User: The target is a DUF952 domain-containing protein: MNGSTTHMLAPTSSPNAMPTKPDAPQGVVIYHMAPHVAWTGQPPDRPYVTGSLAVEGFIHCTAEPDRLAWVANRFYREMAGEFIILAIDVARVRAEIRWELADGHHFPHIYGPIDREAISAIYPFPRQEDGIFFLPPQLVTVT
The starting minibinder is: MTEEELLEKFKELGERYLRIVAEMEKKGEPDKENQEALEQFARDLYETMEAYKKETGKPYLAN

Predicted structure:
Amino acid sequence: MNGSTTHMLAPTSSPNAMPTKPDAPQGVVIYHMAPHVAWTGQPPDRPYVTGSLAVEGFIHCTAEPDRLAWVANRFYREMAGEFIILAIDVARVRAEIRWELADGHHFPHIYGPIDREAISAIYPFPRQEDGIFFLPPQLVTVT
Amino acid sequence: MTEEELLEKFKELGERYLRIVAEMEKKGEPDKENQEALEQFARDLYETMEAYKKETGKPYLAN
């Protein structure tokens, strides 16, 4: 991921998904990492939004759990505070999802707010003392 | 609002979001004022996206 795949001005974001076509498998999940305060600070009865939605027009996601820590350490390591990972059920996302190329990989981008019903799980995104992110145990077995 | 004015509003919203989150992180605890600010950000963002679609005939796409 060289350059602008996920950028610091949208730290509440981003992401990976299967196609949203009629033949997409049930249970396809993509992931969005966000500051914990950005999640708890929004009303739970409204769709979730991010700064990247305002600046870029979409919300960054990652489809492969084993890429989450790499993205976080590249773009978010210097940010203070706790992060979380939102597991997002692709079949329940009403906004358009586009798979867009960045640094040799296709990443899912959600072009709109995320309805709360599409969020199937929330995990803490743990960090070492030096700020380095690593995958929570719950997601190591999902690979 | 014109398309140009709406694009400037999106830029302001992005800056506002970063400010709110940075303040919440600096305090290290929930704060009613910042929670209300983030809620207002979300409402304003939704309204701006709808206005952009109405003005241009297209959904907001920054790239």

Model: All structures and binding effects discussed here are computed predictions, not measurements.

User: What do L13G in helix 1 and L45Y in helix 2 do?

Model: Predicted affinity is lower, so the start remains the incumbent. Gly13 loses leucine's faint contact with target Ala54, while Tyr45 keeps the same target partners, Val49, Leu53 and Ala54. Binder Met49 leaves target Leu53. Glycine may loosen the helix, or tyrosine may crowd this nonpolar patch.

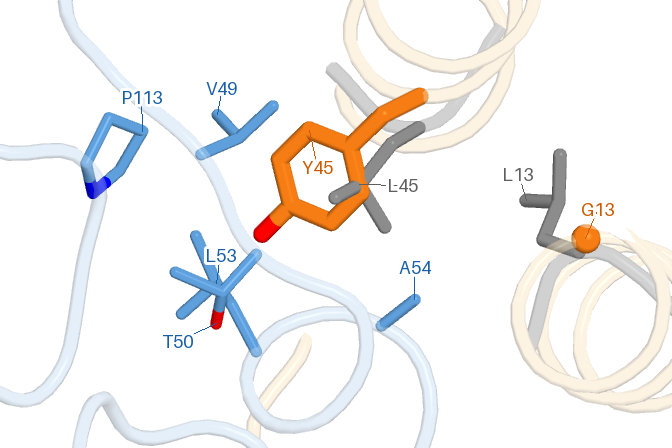
L45Y and L13G near target Val49, Leu53 and Ala54, with old side chains gray, new ones orange and target residues blue. Here and below, any dashes link polar atoms that lie close in one sampled model; the text goes by what most predictions agree on, which may be fewer bonds.

User: What about Q35L, L38H and F41Y, all in helix 2?

Model: Predicted affinity rises sharply, making this the incumbent. Leu35 settles against target Gly41, which glutamine only grazed. His38 gives up target Ala38 but hydrogen-bonds to target Gln42. Tyr41 stays on target Val49 and Thr50 and adds a hydrogen bond to the latter's backbone, which phenylalanine's ring cannot make. Any of the three may contribute.

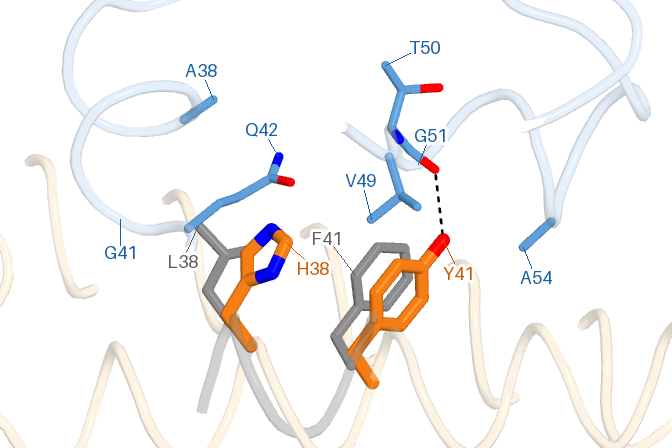
F41Y and L38H near target Gly41, Gln42, Val49 and Thr50.

User: And E8A with M24A, in helix 1?

Model: This is a better predicted binder, and both edits carry forward. Position 8 has no lasting target contact either way, and Ala24 touches target Val37 as methionine did. Binder Val21, Pro30 and His38 gain contacts with target Pro35, Val37 and Ala38, respectively, so a smaller side chain may let its neighbors settle closer.

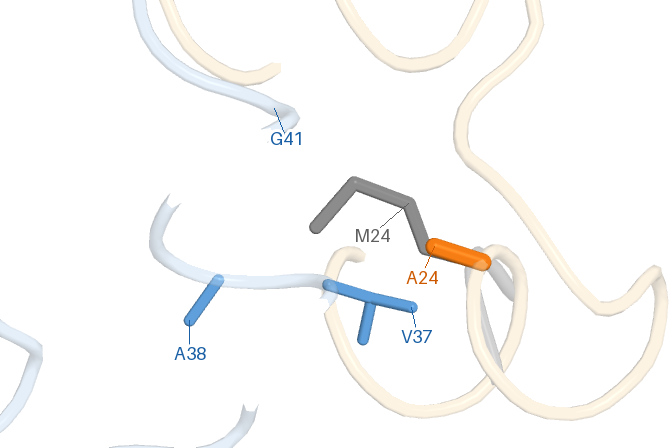
M24A beside target Val37, Ala38 and Gly41.

User: How do P30H, in the loop between the helices, H38L and Y41H fare?

Model: They bring a large predicted loss. The variant cannot be placed reliably on the target, so its contacts are unknown. It removes Pro30, which rests on target Val37, Thr40 and Gly41, and two side chains that hydrogen-bond to the target backbone at Gly41 and Thr50. Any of these could matter.

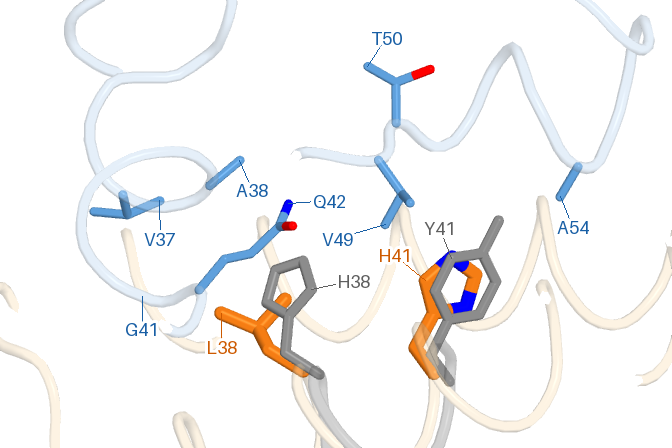
H38L and Y41H with target Gly41, Gln42, Val49 and Thr50.

User: What happens with H38S and E39G?

Model: Predicted affinity falls steeply. Ser38 keeps the hydrogen bond to target Gly41 but loses histidine's packing around it. Gly39 forfeits both contact with target Pro43 and a salt bridge to target Arg46. The smaller residues probably cover this loop poorly, and glycine may also weaken helix 2.

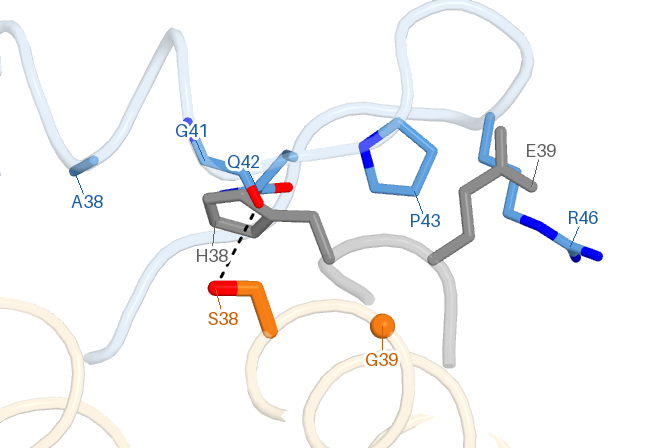
H38S and E39G near target Gly41, Pro43 and Arg46.

User: And L13I with Y17M, in helix 1?

Model: The calculation strongly disfavors them and gives no dependable bound structure. In the incumbent, Leu13 only brushes target Ala54, whereas Tyr17 lies against target Thr50 and Gly51. A flat ring may suit the exposed backbone at glycine better than flexible methionine does, though the edits are not separated.

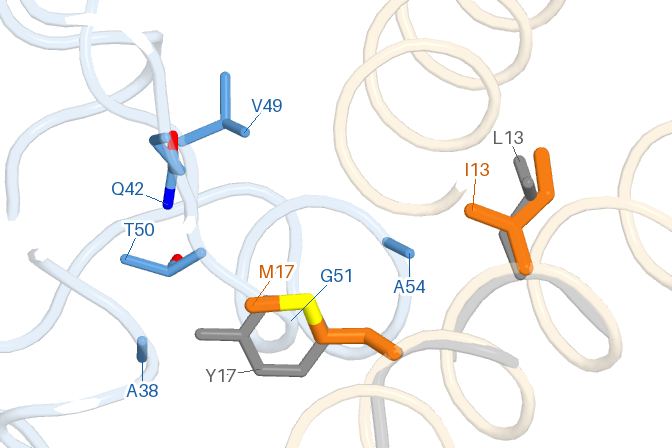
Y17M and L13I overlaid on the incumbent's pose, near target Thr50, Gly51 and Ala54.

User: What of L35H with L61S, in the binder's tail?

Model: Predicted affinity is higher, and this variant becomes the incumbent. His35 keeps leucine's contact with target Gly41 and hydrogen-bonds to its backbone, while binder His38 loses its own bond there. Position 61 shifts from target Glu56 and Gly57 to Tyr111, and binder Tyr60 gains a hydrogen bond to the backbone of target Val55. Either site could explain the gain.

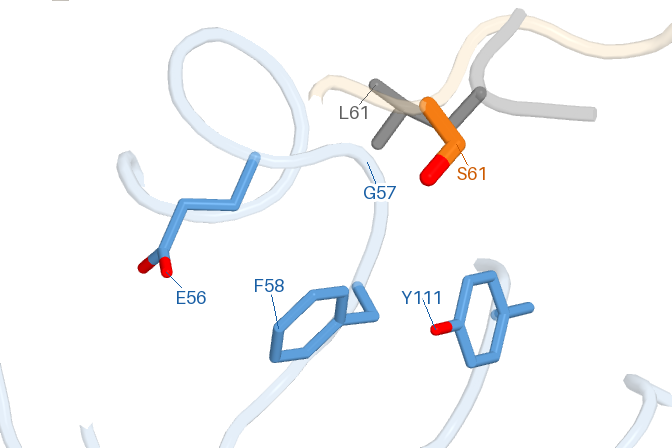
L61S near target Glu56, Gly57 and Tyr111.

User: How about E25Y, in helix 1, with H38L?

Model: It is a poorer predicted binder. Tyr25 retains target Val37, reaches Ala80 and Gly81, and hydrogen-bonds to the Ala80 backbone. Leu38 meets target Gly41 and Gln42 just as histidine does. These contacts do not explain the loss.

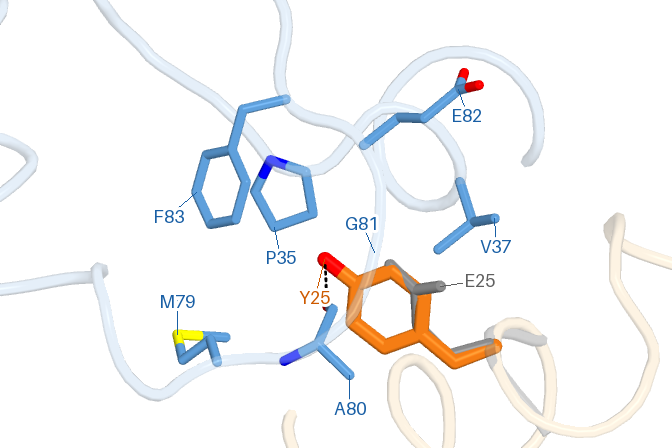
E25Y near target Val37, Ala80 and Gly81.

User: And G14M, in helix 1, with H35T?

Model: Predicted affinity is about unchanged, so the incumbent stays. Met14 rests on target Val55, which glycine scarcely reaches. Thr35 preserves the hydrogen bond to target Gly41 and also touches Pro43, suggesting that another polar side chain can fill histidine's role.

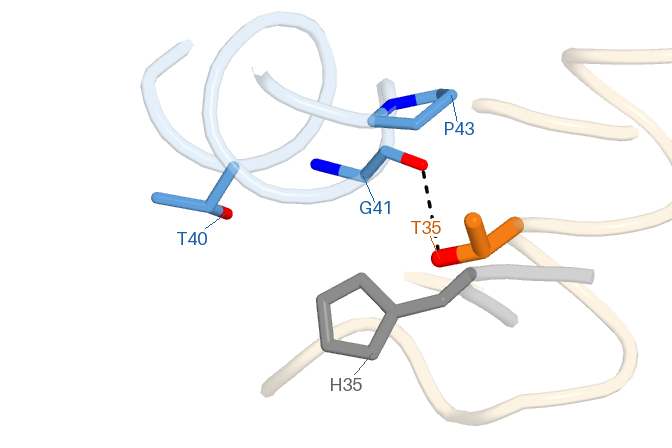
H35T beside target Thr40, Gly41 and Pro43.

User: What do Y17I and N63L, at the tail's tip, do?

Model: Predicted affinity is far lower, and the binding geometry is uncertain. Isoleucine replaces the ring lying on target Thr50 and Gly51, and leucine lacks the polar side chain of Asn63, a residue that hydrogen-bonds to target Tyr111. Either change might be responsible.

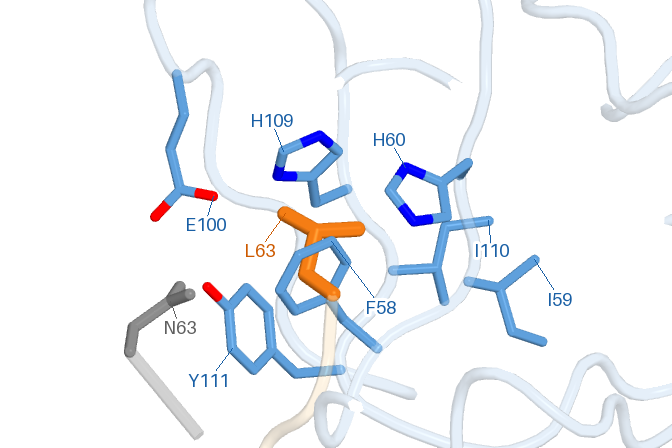
N63L overlaid on the incumbent's pose, near target Phe58, Glu100 and Tyr111.

User: How does A24F with Y41M compare?

Model: It is a much poorer predicted binder. Met41 only skims target Val49, losing tyrosine's packing and its hydrogen bond to target Thr50. Phe24 extends from target Val37 to Thr40 and Gly41, but binder Pro30 loses those two contacts and binder Val21 leaves target Pro35. The new ring may simply displace its neighbors.

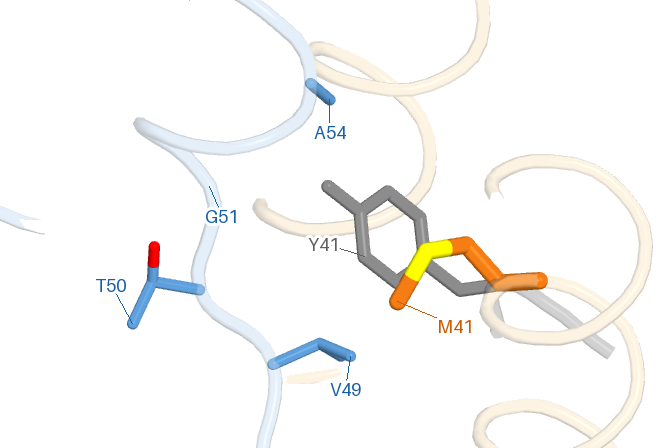
Y41M near target Val49, Thr50 and Ala54.

User: And Y17L with Y41H?

Model: The predicted loss is large, with no trustworthy placement of the binder. Both tyrosines meet target Thr50 in the incumbent, one from each helix. Leucine and histidine are shorter and may be unable to enclose that stretch.

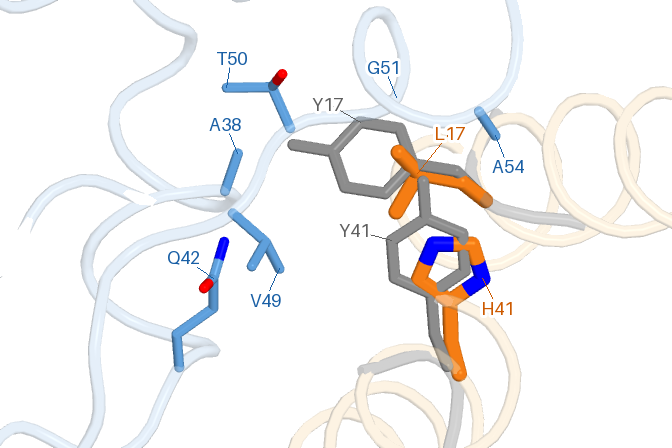
Y17L and Y41H overlaid on the incumbent's pose, near target Val49, Thr50 and Gly51.

User: What about E25L and Y41L?

Model: Predicted affinity falls. Leu25 keeps glutamate's contact with target Val37, but Leu41 holds none of tyrosine's contacts with target Val49, Thr50 and Ala54. Binder Tyr60 also loses its packing and hydrogen bond at target Ala54. The missing ring is a plausible cause, though not an isolated one.

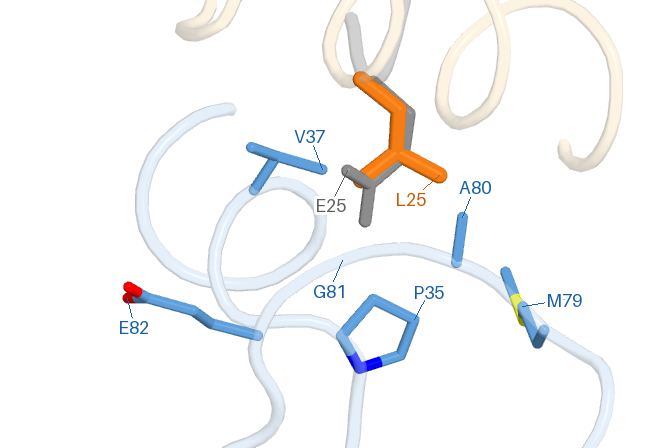
E25L near target Pro35, Val37 and Met79.

User: What comes of N34T, in helix 2, with H38L?

Model: Predicted affinity holds roughly level, and neither edit is kept. Thr34 loses asparagine's marginal contact with target Gly41, while Leu38 still covers target Gly41 and Gln42. In this background, position 38 seems to serve mainly by filling space.

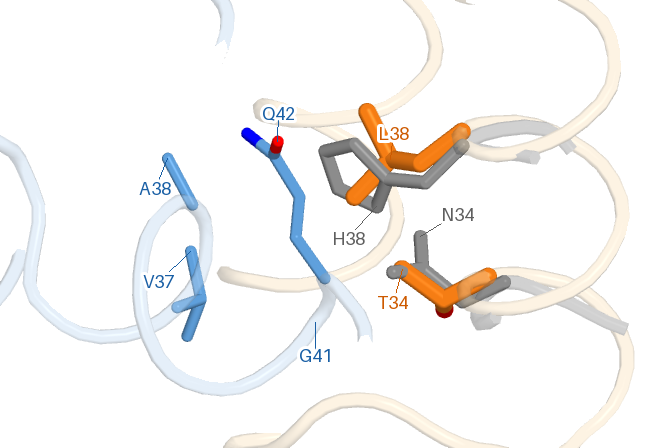
H38L and N34T beside target Gly41 and Gln42.

User: And F10I, in helix 1, with E25L?

Model: The pair is disfavored by the calculation. Ile10 still touches target Ala54, while position 25 moves from target Val37 to Met79. Binder Tyr60 loses its packing against target Ala54 and Gly57, which suggests a less snug fit at the tail.

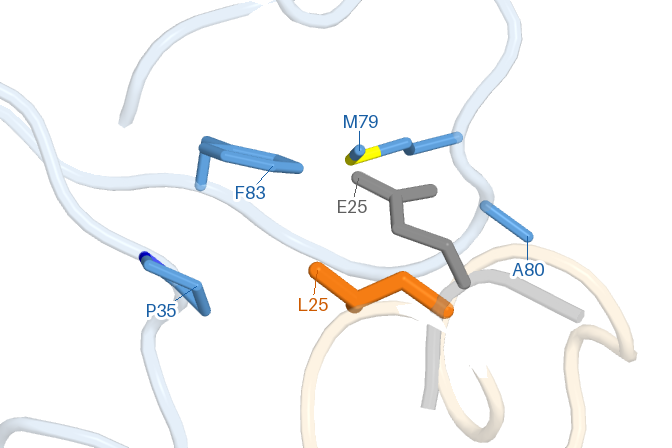
E25L near target Pro35 and Met79, with the incumbent overlaid on the variant's pose.

User: How do H38L and Y46V, both in helix 2, fare?

Model: There is little predicted change, so the incumbent stands. Leu38 again keeps histidine's contacts. Val46 leaves target Val49 and hardly reaches Pro113, both of which tyrosine covers, but binder Ala42 picks up target Val49, perhaps compensating.

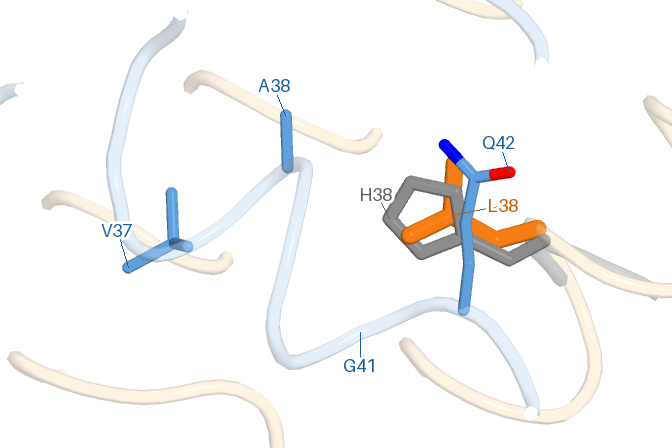
H38L near target Ala38, Gly41 and Gln42.

User: What about A24W, H38S and Y60I?

Model: Predicted affinity is much lower. Ile60 loses the hydrogen bonds to the target backbone at Ala54 and Val55, keeping only glancing contacts. Ser38 retains target Gln42 but not Gly41. Trp24 spreads from target Val37 onto Ala38 and Gly41, while binder Val21 and Pro30 lose contacts and binder His35 loses its hydrogen bond. Crowding and a loosened tail may both contribute.

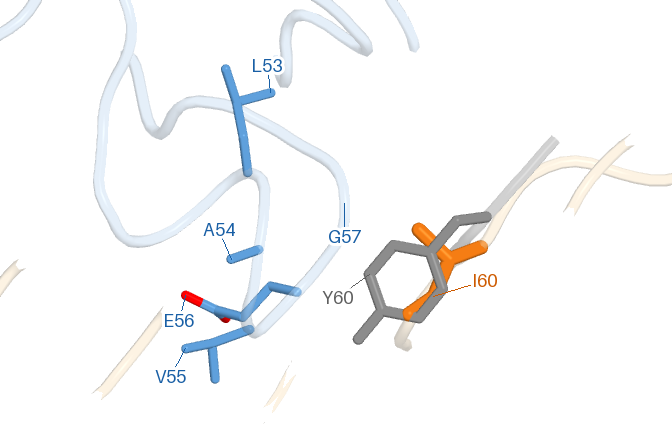
Y60I near target Ala54, Val55 and Gly57.

User: Which design ranks highest overall?

Model: The incumbent carrying E8A, M24A, L38H, F41Y, L61S and Q35H, reached by way of leucine, is a far better predicted binder than the start.

Its sequence is: MTEEELLAKFKELGERYLRIVAEAEKKGEPDKENHEAHEQYARDLYETMEAYKKETGKPYSAN

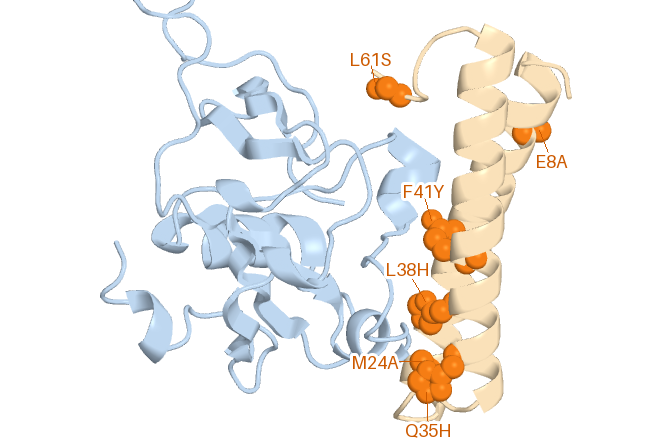
The whole final complex, with the target pale blue, the binder pale orange and side chains that differ from the start as orange spheres.

User: What does this target want from a binder?

Model: The predictions favor aromatic packing and hydrogen bonds to exposed backbone along target Val49 to Gly57. Binder Tyr17 covers target Thr50 and Gly51, binder Tyr41 bonds to target Thr50, and binder Tyr60 bonds to target Ala54 and Val55. Every variant replacing one of these tyrosines has lower predicted affinity, although none changes a tyrosine alone. Binder Phe10 and Leu45 add nonpolar contact nearby.

Around target Val37 to Pro43, the favored binder has a small residue at 24, proline at 30, a hydrogen-bonding side chain at 35, histidine or leucine at 38, and glutamates at 25 and 39. Its polar Ser61 and Asn63 meet target Tyr111. The calculation disfavors variants with large rings at binder position 24, serine at 38, or new glycines in the helices, and extra contacts alone do not ensure a predicted gain.